The target is a PilZ domain-containing protein from Thiotrichaceae. The site lies mainly along one helix, with the loop leading into it and part of a neighbouring strand.

Target sequence: MDDTQQAQHKHSRGDGNPASLSMAIAEKSALHASYMPFIKDGALFVPTTERFGLHDEVVLHLRLVEDGKKLLIPGRVVWISPGIGQRGTSPGVGLQFTGEHRFRVKQFIEEMLGELLKQPTANPAY

The binder is an antibody Fv with a heavy chain (HC) and a light chain (LC), each numbered sequentially rather than by an antibody scheme.

Starting design: VH: QVQLVQSGAEVKKPGASVKVSCKASGYTFTRSEIHWVRQAPGQGLEWMGRIYPEKGDTKYAPRLQDRVTMTRDTSTSTVYMELSSLRSEDTAVYYCARHSLLGSDDYWGQGTTVTVSS VL: DVVMTQSPLSLPVTLGQPASISCKSSQSLREFLGDIYLHWFQQRPGQSPRRLIYKISNRDSGVPDRFSGSGSGTDFTLKISRVEAEDVGVYYCMQGNQYPWTFGQGTRLEIK

Every structure and binding effect described here is a computer prediction, with nothing measured in the laboratory. Each round makes two substitutions in the current lead, initially the starting design, and compares the variant with it.

## Round 1

What does HC S100T/LC W101D do?

Result: The variant ranks about level with the current lead and is not kept. HC Ser100 hydrogen-bonds to target Glu111, whereas threonine only rests against it. LC Trp101 lies against target Arg104, and aspartate replaces that packing with a salt bridge. HC Glu33 also gains a salt bridge to the same arginine. The new charge pairs may roughly offset what is lost.

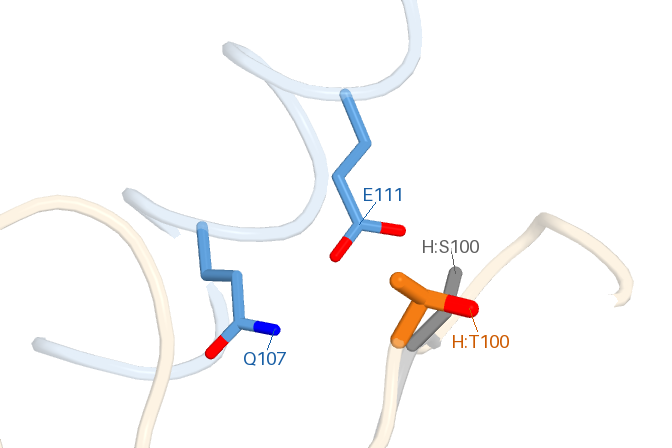
HC S100T beside target Gln107 and Glu111, with the old side chain gray, the new one orange and target residues blue. In every panel, a dashed line is a polar contact in that particular model; a bond that most other predictions lack is treated as absent in the text.

## Round 2

How does HC E33D/LC Y37F fare?

Result: It is disfavored by the calculation. In the current lead, HC Glu33 makes a backbone hydrogen bond with target Gln107, and LC Tyr37 just grazes target Arg104 and Phe108. One substitution shortens an acid and the other removes a hydroxyl. The variant cannot be placed reliably on the target, so contacts do not explain the decline.

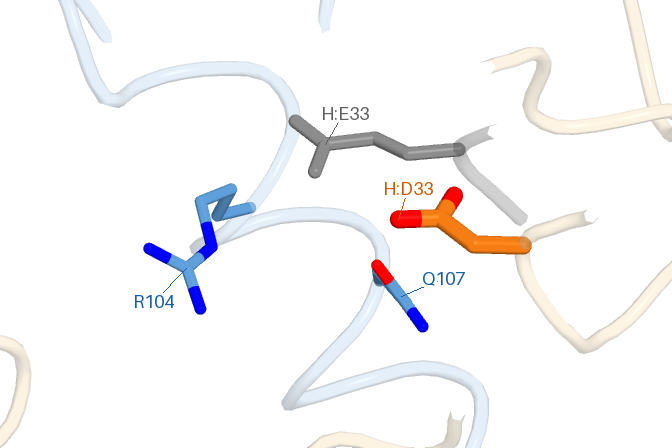
HC E33D with target Arg104 and Gln107.

## Round 3

What happens with LC F32H/L33I?

Result: The pair comes out far behind in the prediction, with no dependable bound structure. LC Phe32 normally sits against target His101, Arg104 and Val105, while LC Leu33 covers the nonpolar patch of target Leu71, Val105 and Phe108. Histidine is more polar than phenylalanine, and isoleucine branches closer to the backbone than leucine. Either could spoil this hydrophobic fit.

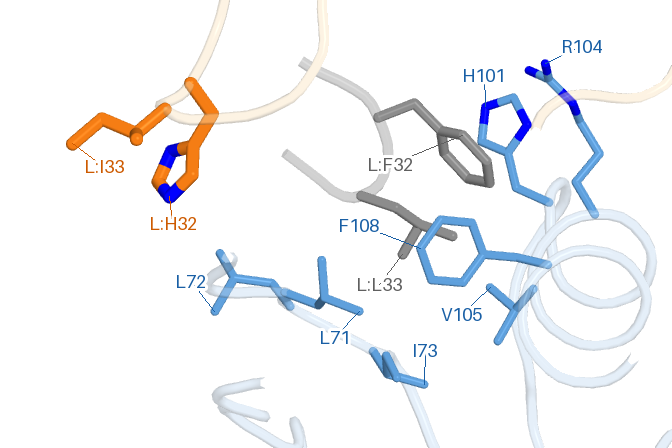
LC F32H/L33I laid onto the earlier design's pose, near target Leu71, His101, Arg104, Val105 and Phe108.

## Round 4

Where does HC K55L/LC L33G rank?

Result: It ranks much lower, and its position on the target is uncertain. HC Lys55 has no consistent target contact in the current lead. Glycine at LC 33 removes the whole side chain from the nonpolar patch and may loosen the loop, making it the likelier cause, though it is not tested alone.

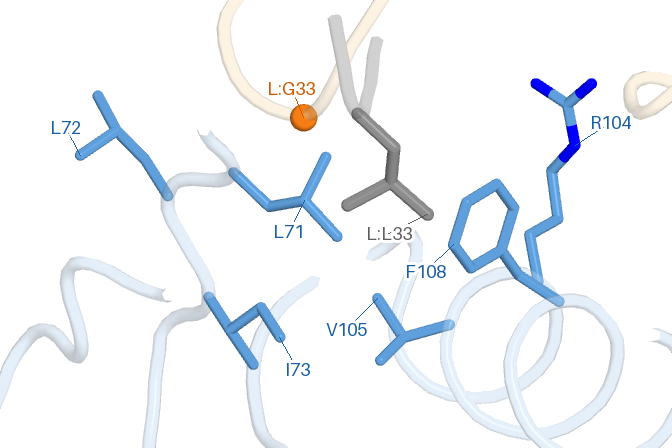
LC L33G superimposed on the earlier design's pose, with target Leu71, Val105 and Phe108.

## Round 5

What is the effect of HC L101E/LC N97L?

Result: The calculation strongly disfavors it and settles on no clear binding mode. HC Leu101 nestles among target Arg104, Gln107 and Phe108 and makes a backbone hydrogen bond with target Glu111. LC Asn97 only brushes target His101. Burying glutamate's charge beside an aromatic ring probably costs more than the nearby arginine can repay.

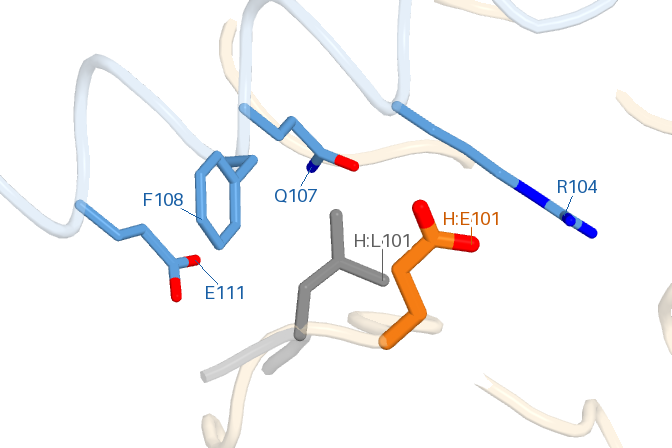
HC L101E among target Arg104, Gln107, Phe108 and Glu111.

## Round 6

How does HC L101V/LC L33F compare?

Result: It comes out about even, so the current lead stays. Valine at HC 101 loses contact with target Arg104 but retains Gln107, Phe108 and the backbone bond to Glu111. Phenylalanine at LC 33 keeps the nonpolar patch covered and also reaches target Arg104, while HC Tyr52 picks up target Lys106. Both substituted positions appear to accept another hydrophobic residue, perhaps because one grows as the other shrinks.

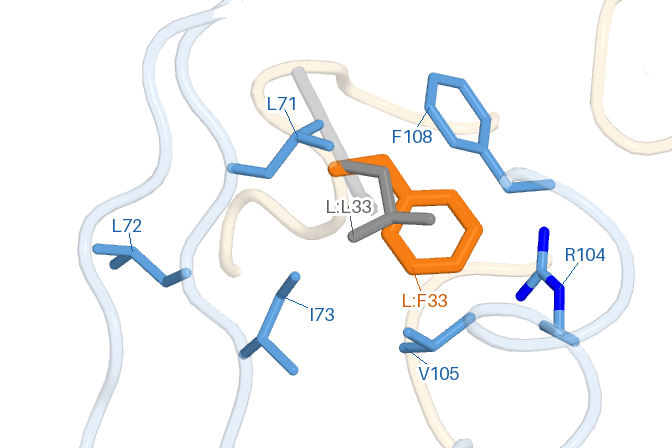
LC L33F with target Leu71, Arg104, Val105 and Phe108.

## Round 7

What follows from HC L102F/LC Y37L?

Result: The variant ranks lower and yields no trustworthy complex. HC Leu102 fits against target Phe108, Glu111 and Met112, with a backbone hydrogen bond to that glutamate. A rigid phenyl ring may be too bulky here. Removing the ring of LC Tyr37 could also matter, despite its marginal contact with the target.

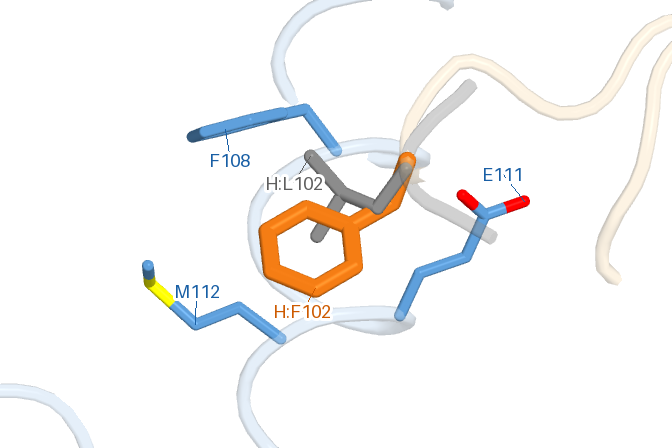
HC L102F beside target Phe108, Glu111 and Met112.

## Round 8

What does the calculation make of HC R31K/H99L?

Result: It comes out behind, with its docking unresolved. HC Arg31 forms a salt bridge with target Glu110 and leans on target Leu117, while HC His99 makes a backbone hydrogen bond with target Gln107. Lysine keeps the charge but lacks arginine's broad, flat tip, and leucine might shift the start of the third HC loop. Their effects cannot be separated.

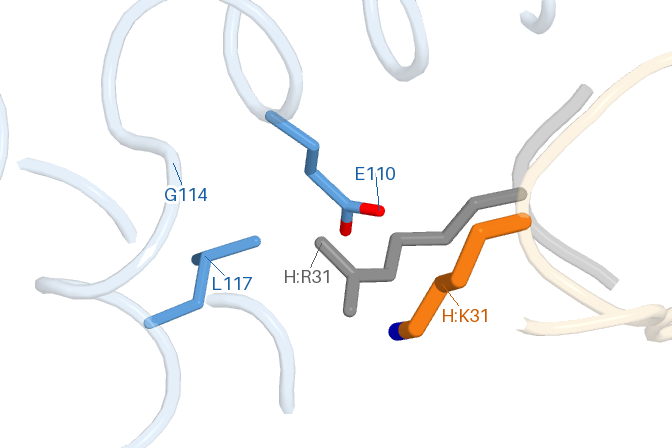
HC R31K near target Glu110, Gly114 and Leu117.

## Round 9

How does the design respond to HC Y52R/H99G?

Result: It ranks far lower, and no reliable placement emerges. HC Tyr52 rests on target Phe103, close to target Arg102 and Lys106. Arginine would trade aromatic packing for a positive charge in already positive surroundings. Glycine at HC 99 may also make the backbone that bonds to target Gln107 too flexible.

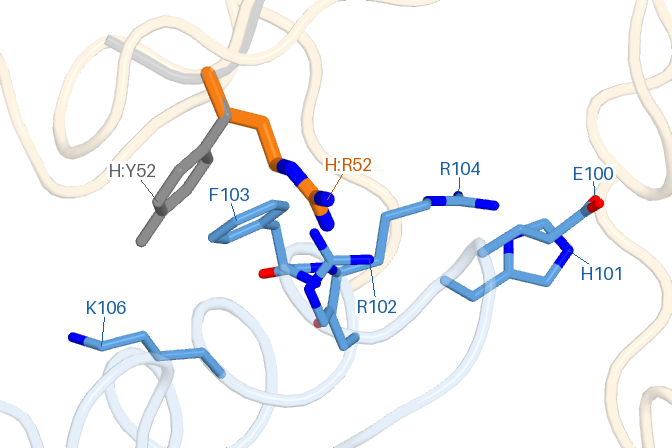
HC Y52R laid onto the earlier design's pose, near target Arg102, Phe103 and Lys106.

## Round 10

What happens with HC S32Y/L102V?

Result: The pair comes out far ahead in the prediction and becomes the current lead. HC Ser32 scarcely reaches target Gln107, whereas tyrosine lies against both Gln107 and Glu111. Valine at HC 102 preserves leucine's contacts with target Phe108, Glu111 and Met112, including the backbone hydrogen bond. The tyrosine's extra coverage of the helix is a plausible source of the gain, but the more compact valine may contribute.

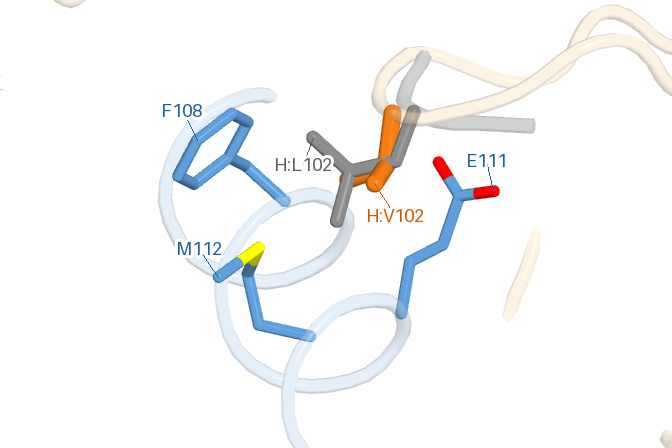
HC L102V beside target Phe108, Glu111 and Met112.

## Round 11

Where does LC F32H/Y99N stand?

Result: It is heavily disfavored by the calculation, and its bound arrangement is unclear. LC Phe32 and LC Tyr99 both touch target His101 in the current lead, and the phenylalanine also meets target Arg104 and Val105. Smaller, more polar residues probably cover this surface less well. Both variants containing LC F32H fall far behind, which casts suspicion on it without isolating it.

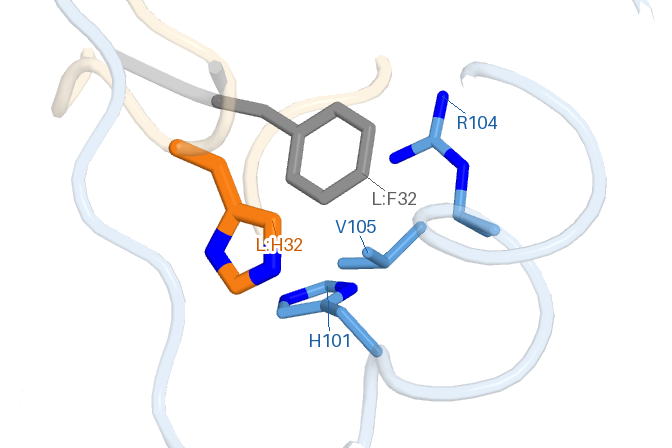
LC F32H superimposed on the earlier design's pose, with target His101, Arg104 and Val105.

## Round 12

What does HC K55S/LC N97T do?

Result: It ranks higher, and both substitutions are carried forward. LC Asn97 only skims target His101 and Arg104, while threonine makes a backbone hydrogen bond with that arginine. HC Lys55 touches target Phe103 in the design from round 10, and serine keeps that contact. The new bond, or less positive charge near a basic stretch of the target, may outweigh two losses: the hydrogen bond from HC Tyr52 to target Lys106, and the contact of LC Phe32 with target Val105.

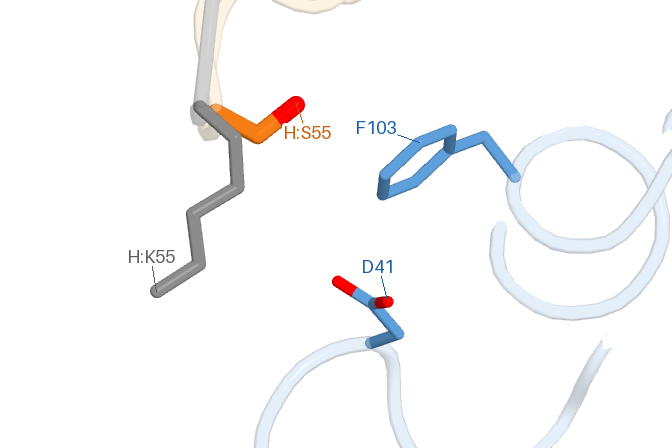
HC K55S with target Asp41 and Phe103.

## Round 13

How does HC L101Y/LC W101L fare?

Result: It is favored by the calculation and takes over as the current lead. Tyrosine at HC 101 keeps leucine's packing with target Arg104, Gln107 and Phe108 and its backbone bond to Glu111, and adds a hydrogen bond to Arg104. Leucine at LC 101 hardly reaches that arginine, where tryptophan lay against it, and LC Leu33 loses target Leu71. Tyrosine seems suited to this mixed polar and nonpolar surface, and the smaller LC residue may make room for it.

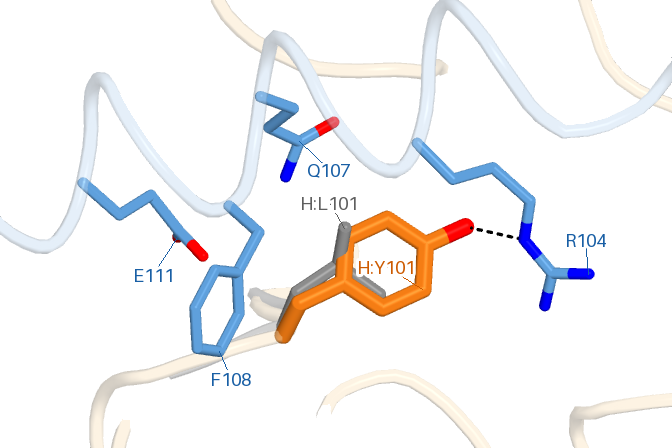
HC L101Y among target Arg104, Gln107, Phe108 and Glu111.

## Round 14

What is the effect of HC Y101D/LC Y37F?

Result: The variant comes out far behind. Aspartate forms a salt bridge with target Arg104 but gives up tyrosine's packing and its backbone bond to target Glu111. HC Arg31 also loses target Leu117, HC Tyr32 loses target Glu111, and HC Glu33 loses its bond to target Gln107.

There are gains: LC Phe37 meets target Arg104, HC Val102 meets target Gln107, and HC Tyr52 and Ser104 hydrogen-bond to target Lys106 and Glu111, respectively. These apparently do not compensate. As in round 5, an acid at HC 101 seems a poor replacement for a side chain that packs.

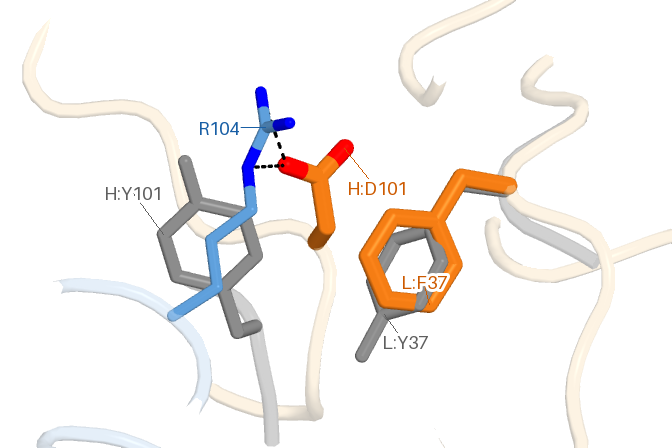
HC Y101D/LC Y37F around target Arg104, with the old binder laid onto the new pose.

## Round 15

How does HC R31K/LC D35W compare?

Result: It ranks much lower. Lysine at HC 31 keeps the salt bridge to target Glu110 but loses arginine's packing on Glu110 and Leu117. Tryptophan at LC 35 contacts target Lys69 and Phe108, sacrificing aspartate's salt bridge to that lysine.

Elsewhere, HC Tyr101 loses target Phe108 and HC Tyr52 loses target Lys106, although LC Leu33 regains target Leu71 and LC Lys55 no longer sits near the like charge of target Lys69. The lost salt bridge and disturbed packing could both contribute.

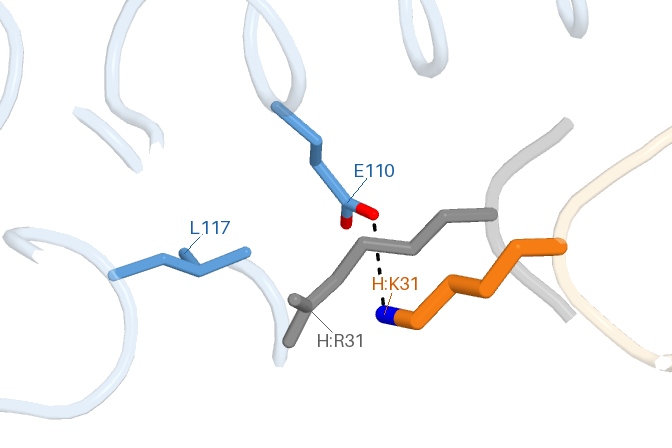
HC R31K with target Glu110 and Leu117.

## The overall lead

The design from round 13 is the best of the series and ranks far higher than the start, with a confidently predicted interface. It carries HC S32Y/K55S/L101Y/L102V and LC N97T/W101L.

Final design: VH: QVQLVQSGAEVKKPGASVKVSCKASGYTFTRYEIHWVRQAPGQGLEWMGRIYPESGDTKYAPRLQDRVTMTRDTSTSTVYMELSSLRSEDTAVYYCARHSYVGSDDYWGQGTTVTVSS VL: DVVMTQSPLSLPVTLGQPASISCKSSQSLREFLGDIYLHWFQQRPGQSPRRLIYKISNRDSGVPDRFSGSGSGTDFTLKISRVEAEDVGVYYCMQGTQYPLTFGQGTRLEIK

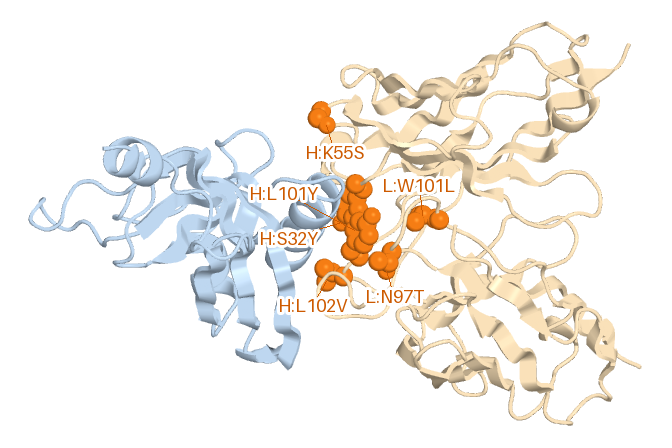
The whole final complex, with the target pale blue, the binder pale orange and side chains that differ from the start as orange spheres.

## What does this target want from a binder?

The predictions favor aromatic and nonpolar cover over target Arg104, Gln107, Phe108 and Glu111, secured by backbone hydrogen bonds. The best combination has tyrosines at HC 32 and HC 101, a compact valine at HC 102 and threonine at LC 97. Around this core, they favor aromatic rings at LC 32 and LC 99 by target His101, leucine or phenylalanine at LC 33 by target Val105, and HC Tyr52 with a small HC Ser55 by target Phe103. LC 101 need not be tryptophan.

At the rim, the favored design matches charges: HC Arg31 and Lys59 with target Glu110 and Glu100, HC Glu54 and Asp57 with target Lys106 and Arg102, and LC Asp35 with target Lys69.

Because substitutions come in pairs, each single preference is an inference. The most consistent warnings are against an acid at HC 101, histidine at LC 32, lysine at HC 31, and replacing HC His99 or LC Tyr37. Glycine or isoleucine at LC 33, arginine at HC 52 and tryptophan at LC 35 each also appear in a strongly disfavored variant.